A lysine in a surface loop stands out at this site on the target, a YARHG domain-containing protein from Ciceribacter. The binder is a nanobody whose three CDR loops all meet that lysine.

Target sequence: MLTIVVPLCAVTSEQVFAQDYDRMSCDELWYERNAIYAAKGYCFKTDRARSVFGRACFPPFGKLTRNETQRVNLIEQWERYYGCR

Starting binder: QVQLVESGGGLVQAGGSLRLSCAASGRTSSIDDMGWFRQAQGKEREFVATILWADGSTYYTNSVKGRFTISRDDATNTVYLQMNSLKPEDTAIYYCAADTDAEREYVVPPEFYDYWGQGTQVTVSS

Predicted complex (target, then binder):
Amino acid sequence: MLTIVVPLCAVTSEQVFAQDYDRMSCDELWYERNAIYAAKGYCFKTDRARSVFGRACFPPFGKLTRNETQRVNLIEQWERYYGCR
Amino acid sequence: QVQLVESGGGLVQAGGSLRLSCAASGRTSSIDDMGWFRQAQGKEREFVATILWADGSTYYTNSVKGRFTISRDDATNTVYLQMNSLKPEDTAIYYCAADTDAEREYVVPPEFYDYWGQGTQVTVSS
């Protein structure tokens, strides 16, 4: 239910305003990128992602919008720049 | 580099069975997951099934659940796709794919897999 995630999380509004990925830590960038995929029902394979997002898996998978794709690409660029991987 | 070779495709009547094989060679220790995709004439390549190397977890697209089974043989670095109760809509070129990115958190659309086989044709006649 969307209400569980959005209004009672102390950082949800701040996460929206913190779309300045160039000021995020590696952990924050990782979370933001994977949250986009979790919202679209993708199956997670790593223990880290499964522990945070559960087994959110809705085949056929939802398609990322143009905006979501651009955000993922940008987040990945910042992860690479900081050497998060 | 990882090289993938598929085999086992062919022509089969509806309701029949086929078993596809994908033998991996080269730097196989880098494989994180291996799986099968398929592409029907005039359509985009689509995910069919994958198996994770770490814990053996499997994922399937909904249209094949209960009919297809993915398995692996670690001794030979070979992945199998047992296809039962085949339907004409299963007709496609089947591709084996390997993902070597252990940091990628999800099983993903085909554009992110690093290594691909040449494909093997499966044709299901009605």

All structures and outcomes here are computed predictions, unverified by experiment. Numbering is sequential along each chain and follows no antibody scheme. Each variant makes one change to the incumbent, the best binder so far.

## Y106 in CDR3

Problem: Y to H at position 106 replaces a ring that lies against target Y37 and F44 and hydrogen-bonds to Y37. Does the variant retain less predicted affinity than the incumbent?

Solution: No, about the same, so the incumbent stays. Histidine loses the hydrogen bond but contacts target Y37, Y42 and F44, suggesting that ring packing suffices.

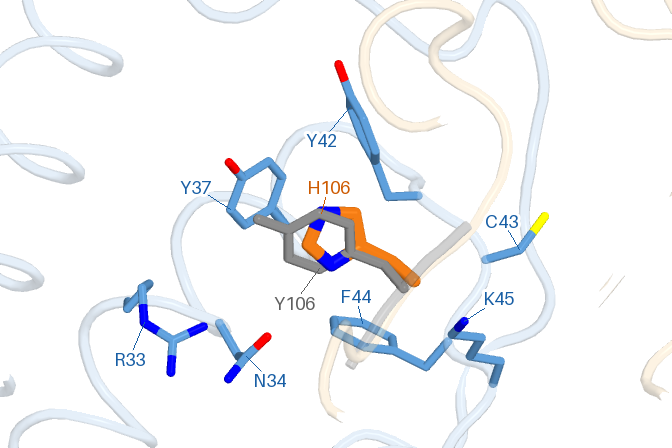
Y to H at position 106, with the old side chain gray, the new one orange, and target residues including Y37, Y42 and F44 blue. Throughout, dashed lines are the polar contacts of just the one model drawn; the text follows the consensus of the predictions, so the two can differ.

## D101 in CDR3

Problem: D to F at position 101 alters a residue with a backbone hydrogen bond to target K45. Would the modelled binder hold on more firmly?

Solution: No, less firmly. The variant cannot be placed reliably on the target. A bulky ring may disturb the loop's shape.

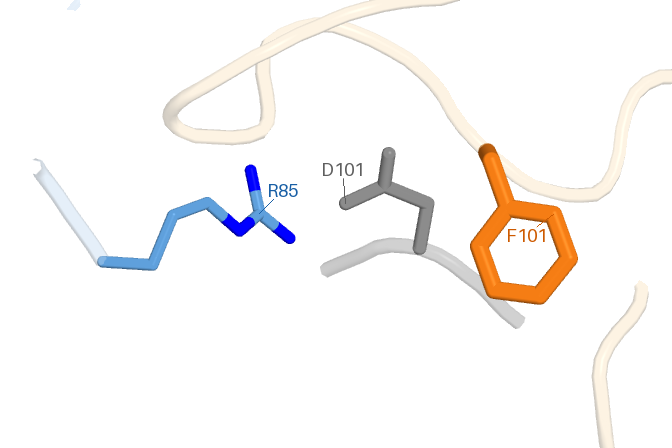
D to F at position 101, with target R85.

## E105 in CDR3

Problem: E to D at position 105 shortens an acid that hydrogen-bonds to target W30 and T46, contacts N34, F44 and A49, and pairs backbones with K45. Is this a predicted gain-of-binding variant?

Solution: Yes, the predicted gain is large, and it becomes the incumbent. Aspartate keeps those hydrogen bonds and adds one to target N34, while losing F44; binder N62 also leaves target P59. The shorter acid probably fits the surrounding hydrogen-bond donors better.

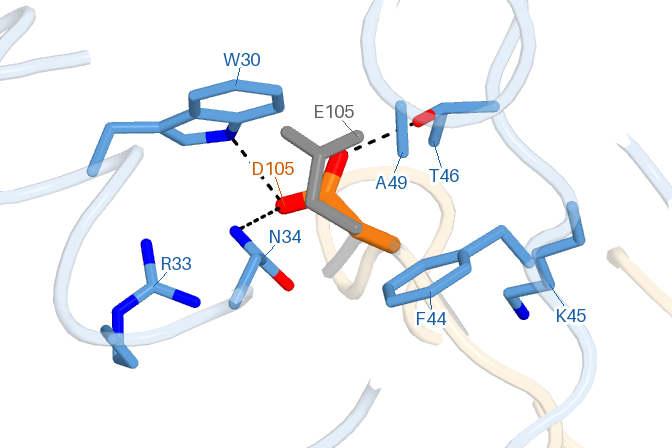
E to D at position 105, among target W30, N34, K45 and T46.

## P109 in CDR3

Problem: P to I at position 109 replaces a proline resting on target Y42. Is the variant expected to retain less affinity?

Solution: Yes, far less. Isoleucine still meets target Y42, but binder Y106 no longer does. Proline's rigidity may organize this stretch of the loop.

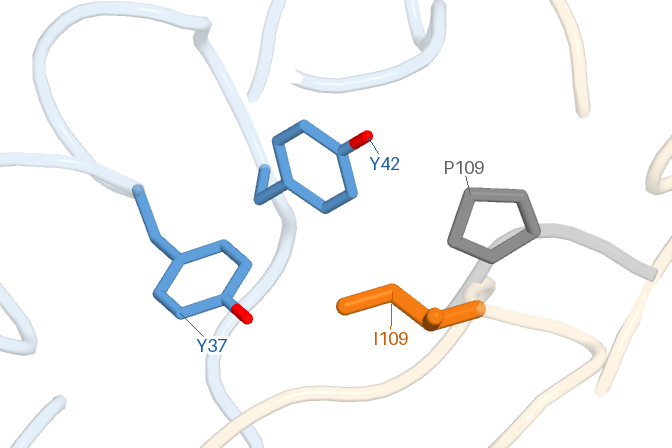
P to I at position 109, beside target Y37 and Y42.

## V108 in CDR3

Problem: V to G at position 108 removes a side chain that only grazes target Y42. Would the predicted hold be firmer?

Solution: No, about as firm as before, so valine stays. Glycine brushes target F61, and binder Y106 loses its hydrogen bond to target Y37. Valine seems to contribute little in this setting.

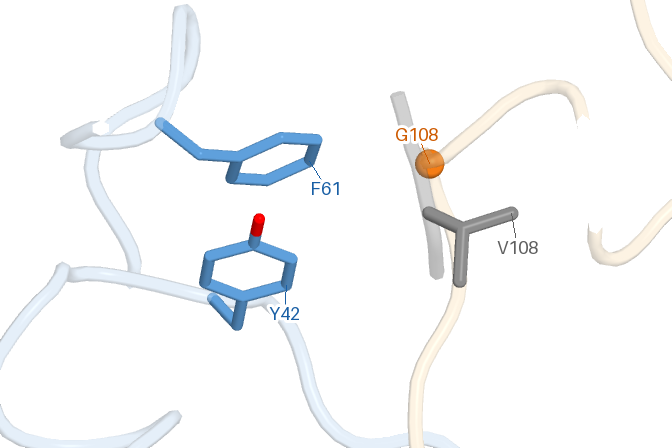
V to G at position 108, near target Y42 and F61.

## D33 in CDR1

Problem: D to A at position 33 removes an acid that forms a salt bridge with target K45. Should we expect a gain in binding?

Solution: No, predicted binding falls. Alanine makes no lasting contact, and binder Y106 loses its hydrogen bond to target Y37. New contacts from binder R104 and V108 apparently cannot compensate.

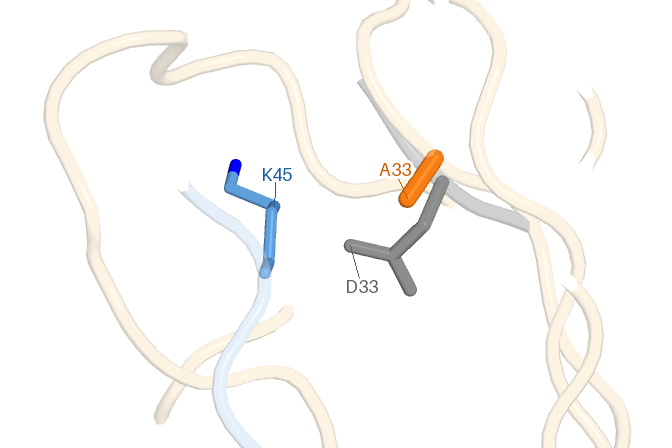
D to A at position 33, with target K45.

## D32 in CDR1

Problem: D to R at position 32 reverses the charge of another salt-bridge partner of target K45. Does the variant retain less computed affinity?

Solution: No, about the same, and the incumbent stands. Arginine only skims target K45, and binder Y59, D101 and V107 each give up an interaction. The contacts do not explain this tolerance.

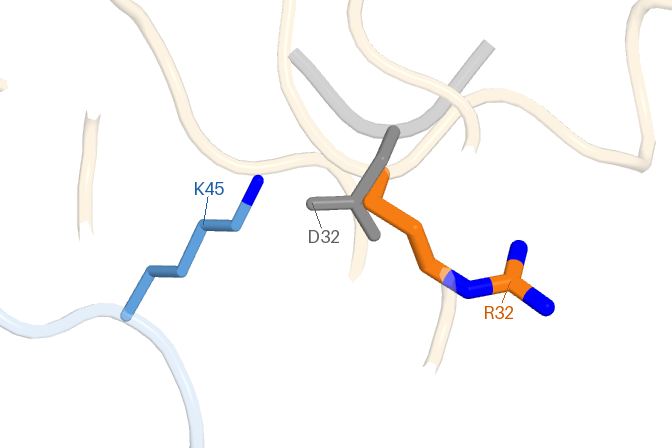
D to R at position 32, with target K45.

## L52 in CDR2

Problem: L to W at position 52 enlarges a side chain lying against target K45. Would the modelled binder grip more firmly?

Solution: No, far less firmly, and no dependable binding arrangement emerges. Tryptophan is probably too large for the space beside the lysine.

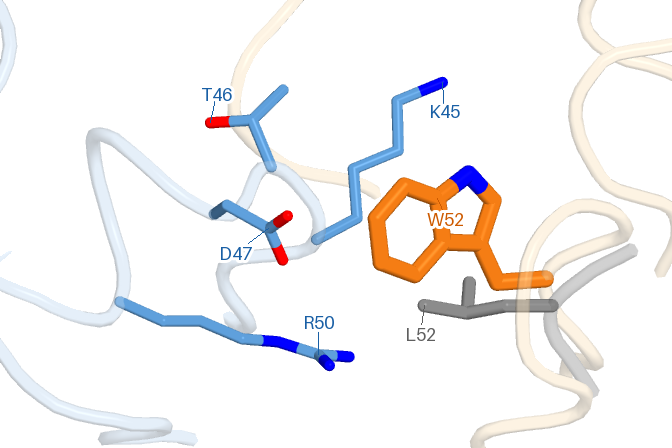
L to W at position 52, near target K45, T46, D47 and R50.

## D101 revisited

Problem: D to E at position 101 lengthens the acid that has a backbone hydrogen bond to target K45. Does this count as a predicted gain of binding?

Solution: No, it is a loss. Glutamate hardly reaches target K45, and binder V107 stops packing against that lysine. Since charge is preserved, side-chain length seems to matter.

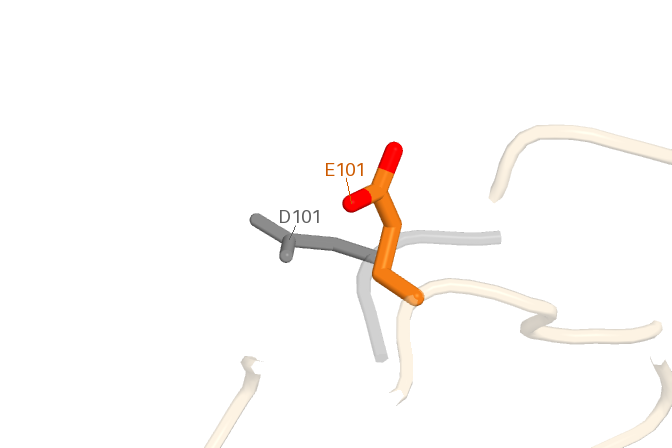
D to E at position 101, with no target residue near enough to draw.

## D105 in CDR3

Problem: D to T at position 105 replaces the acid that hydrogen-bonds to target W30, N34 and T46. Is less affinity predicted than for the incumbent?

Solution: Yes, far less, and the variant's placement is uncertain. Neutral, branched threonine probably cannot reproduce the carboxylate's hydrogen bonds.

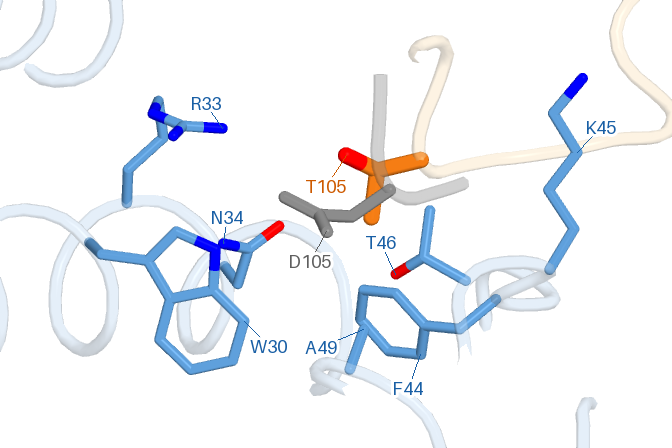
D to T at position 105, among target W30, N34, K45 and T46.

## E111 in CDR3

Problem: E to T at position 111 removes an acid with no stable target contact. Would the binder be expected to hold more firmly?

Solution: No, less firmly. Threonine finds no lasting partner either, while binder T61 and V108 gain contact with target F61. These contacts leave the decline unexplained.

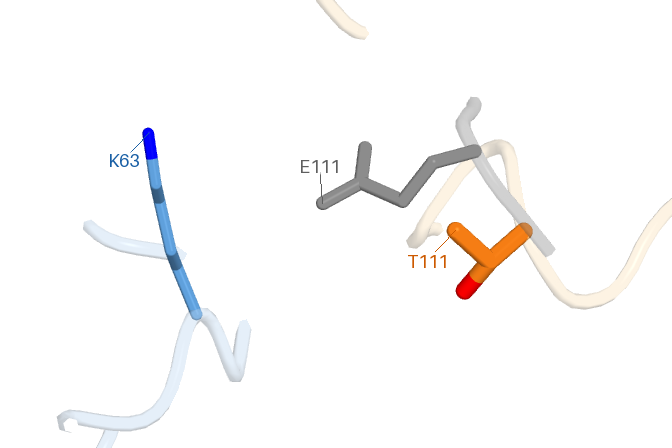
E to T at position 111, with target K63.

## Y59 in CDR2

Problem: Y to L at position 59 replaces a ring that rests on target C43 and C57 and hydrogen-bonds to R50 and the F44 backbone. Does the variant gain predicted binding?

Solution: No, it loses ground. Leucine still touches both cysteines but forms neither hydrogen bond. The missing hydroxyl likely outweighs new packing by binder V108 and F112.

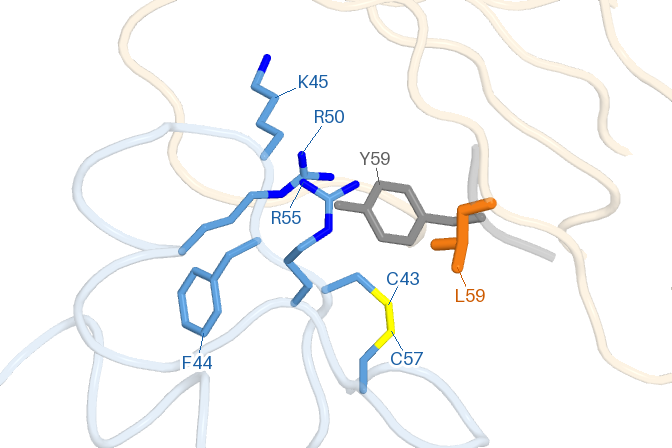
Y to L at position 59, near target C43, F44, R50 and C57.

## V107 in CDR3

Problem: V to N at position 107 puts an amide where valine pairs backbones with target C43 and leans on C43 and K45. Does the variant retain less modelled affinity?

Solution: No, it holds more and becomes the incumbent. Asparagine keeps the backbone bond and the K45 contact, but no longer packs against C43. Binder V108 now meets target C43 and binder F112 meets target Y42, although binder D33 loses its salt bridge. The benefit may come from the loop settling differently.

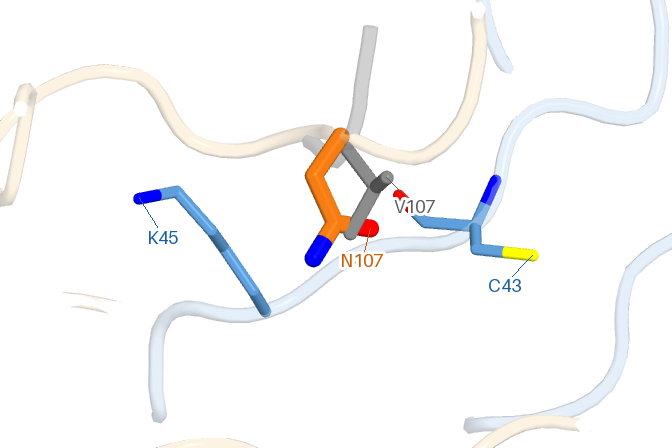
V to N at position 107, beside target C43 and K45.

## D55 in CDR2

Problem: D to N at position 55 neutralizes an acid that forms a salt bridge with target R50 but sits near the negative target D47. Would the predicted grip be firmer?

Solution: No, far weaker, and the complex has no reliable predicted arrangement. Attraction to the arginine probably matters more than repulsion from the aspartate.

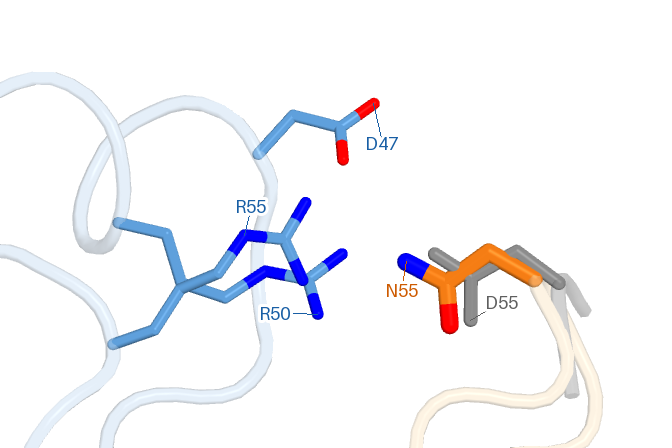
D to N at position 55, overlaid on the incumbent's pose, with target D47, R50 and R55.

## V108 revisited

Problem: V to G at position 108 now removes a side chain packed against target C43 and F61. Should this be considered a predicted gain-of-binding variant?

Solution: Yes, and it becomes the incumbent. Glycine only brushes those residues, while binder Y59 gains packing against target R55 and C57. The same change is neutral beside V107, so glycine's flexibility may help specifically alongside N107.

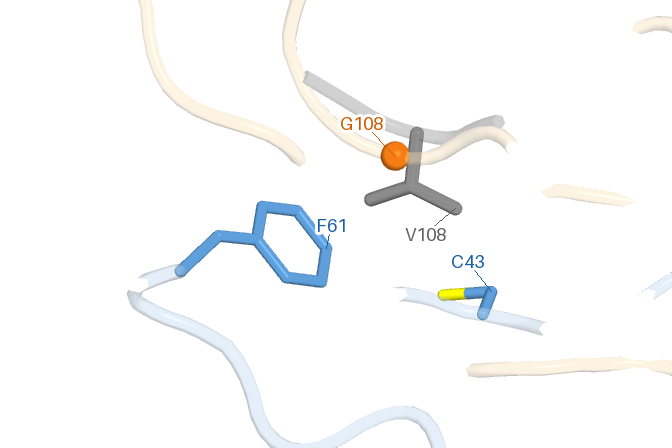
V to G at position 108, near target C43 and F61.

## F112 in CDR3

Problem: F to N at position 112 removes a ring that lies against target Y42. Is the variant predicted to retain less affinity?

Solution: Yes, far less. Asparagine has no stable target contact, and binder Y59 loses target R55. A small amide apparently cannot replace the aromatic packing.

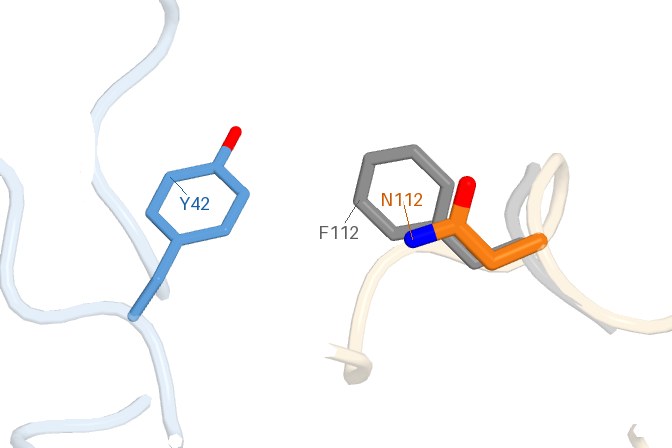
F to N at position 112, with target Y42.

## N107 in CDR3

Problem: N to I at position 107 replaces the polar residue that pairs backbones with target C43 and touches K45. Would the modelled binder hold on more firmly?

Solution: No, far less firmly. Isoleucine keeps both contacts and adds packing against target C43, and binder D33 regains its salt bridge, among other gains. However, binder R104 loses its backbone hydrogen bond to target K45, and binder Y59 leaves target R55. The contacts alone do not explain the drop; isoleucine and valine both branch next to the backbone, which may suit this loop poorly.

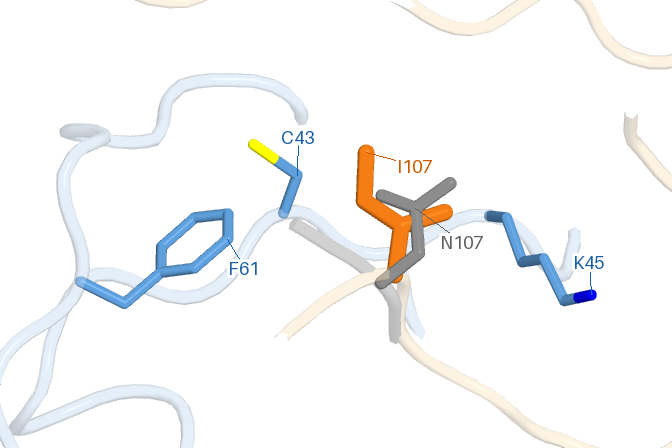
N to I at position 107, near target C43, K45 and F61.

## D101 in a changed loop

Problem: D to E at position 101, now with N107 and G108 present, again alters the residue with a backbone hydrogen bond to target K45. Is a gain in binding predicted?

Solution: No, a large loss is predicted, with no trustworthy placement on the target. As with the earlier glutamate and phenylalanine, a larger side chain may upset the loop.

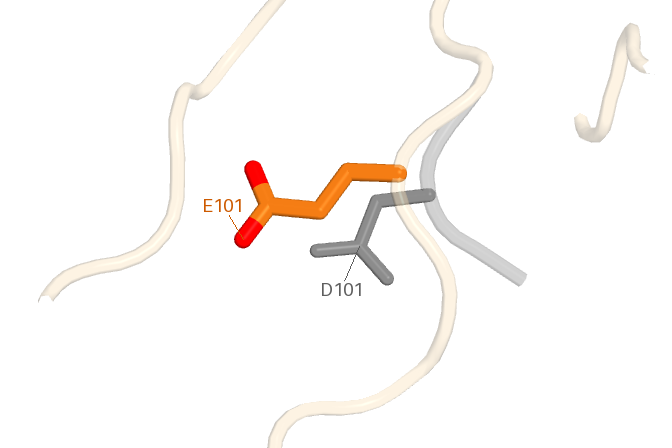
D to E at position 101, overlaid on the incumbent's pose, with no target residue near enough to draw.

## What the predictions favor

The best design carries E to D at position 105, V to N at position 107 and V to G at position 108. It is predicted to bind far better than the start, with a confidently modelled interface.

Final binder: QVQLVESGGGLVQAGGSLRLSCAASGRTSSIDDMGWFRQAQGKEREFVATILWADGSTYYTNSVKGRFTISRDDATNTVYLQMNSLKPEDTAIYYCAADTDAERDYNGPPEFYDYWGQGTQVTVSS

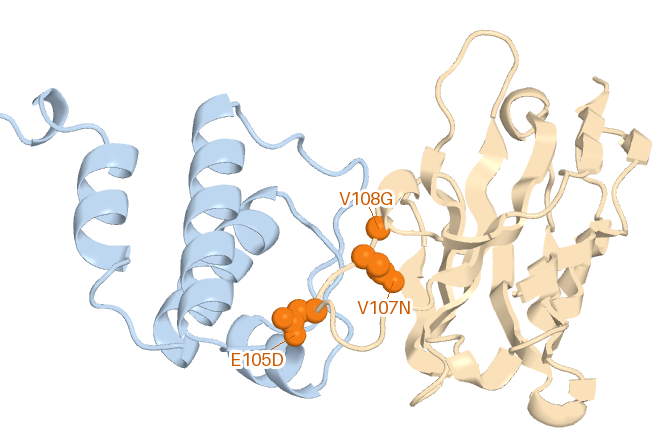
The final complex, with the target pale blue, the binder pale orange, and side chains that differ from the start as orange spheres.

The predictions favor surrounding target K45 with binder acids, L52 and backbone hydrogen bonds from CDR3. Binder D32 and D99 supply the final salt bridges to it, although position 32 tolerates arginine and position 99 is untested. Aspartate is preferred at binder position 105 for target W30, N34 and T46, at 55 for target R50, and at 101, perhaps for loop shape.

Binder rings carry the neighbouring surface: Y59 lies over the target cysteines and bonds to the F44 backbone, while Y106, P109 and F112 gather around target Y42. Histidine also serves at 106. Asparagine is favored at 107 and, with it present, glycine at 108.

The predictions disfavor extra bulk at binder positions 52 and 101, branched hydrophobic residues at 107 and 109, and losing the rings at 59 and 112. They also favor keeping the acids at 33, 55, 105 and 111, even where no direct contact is evident.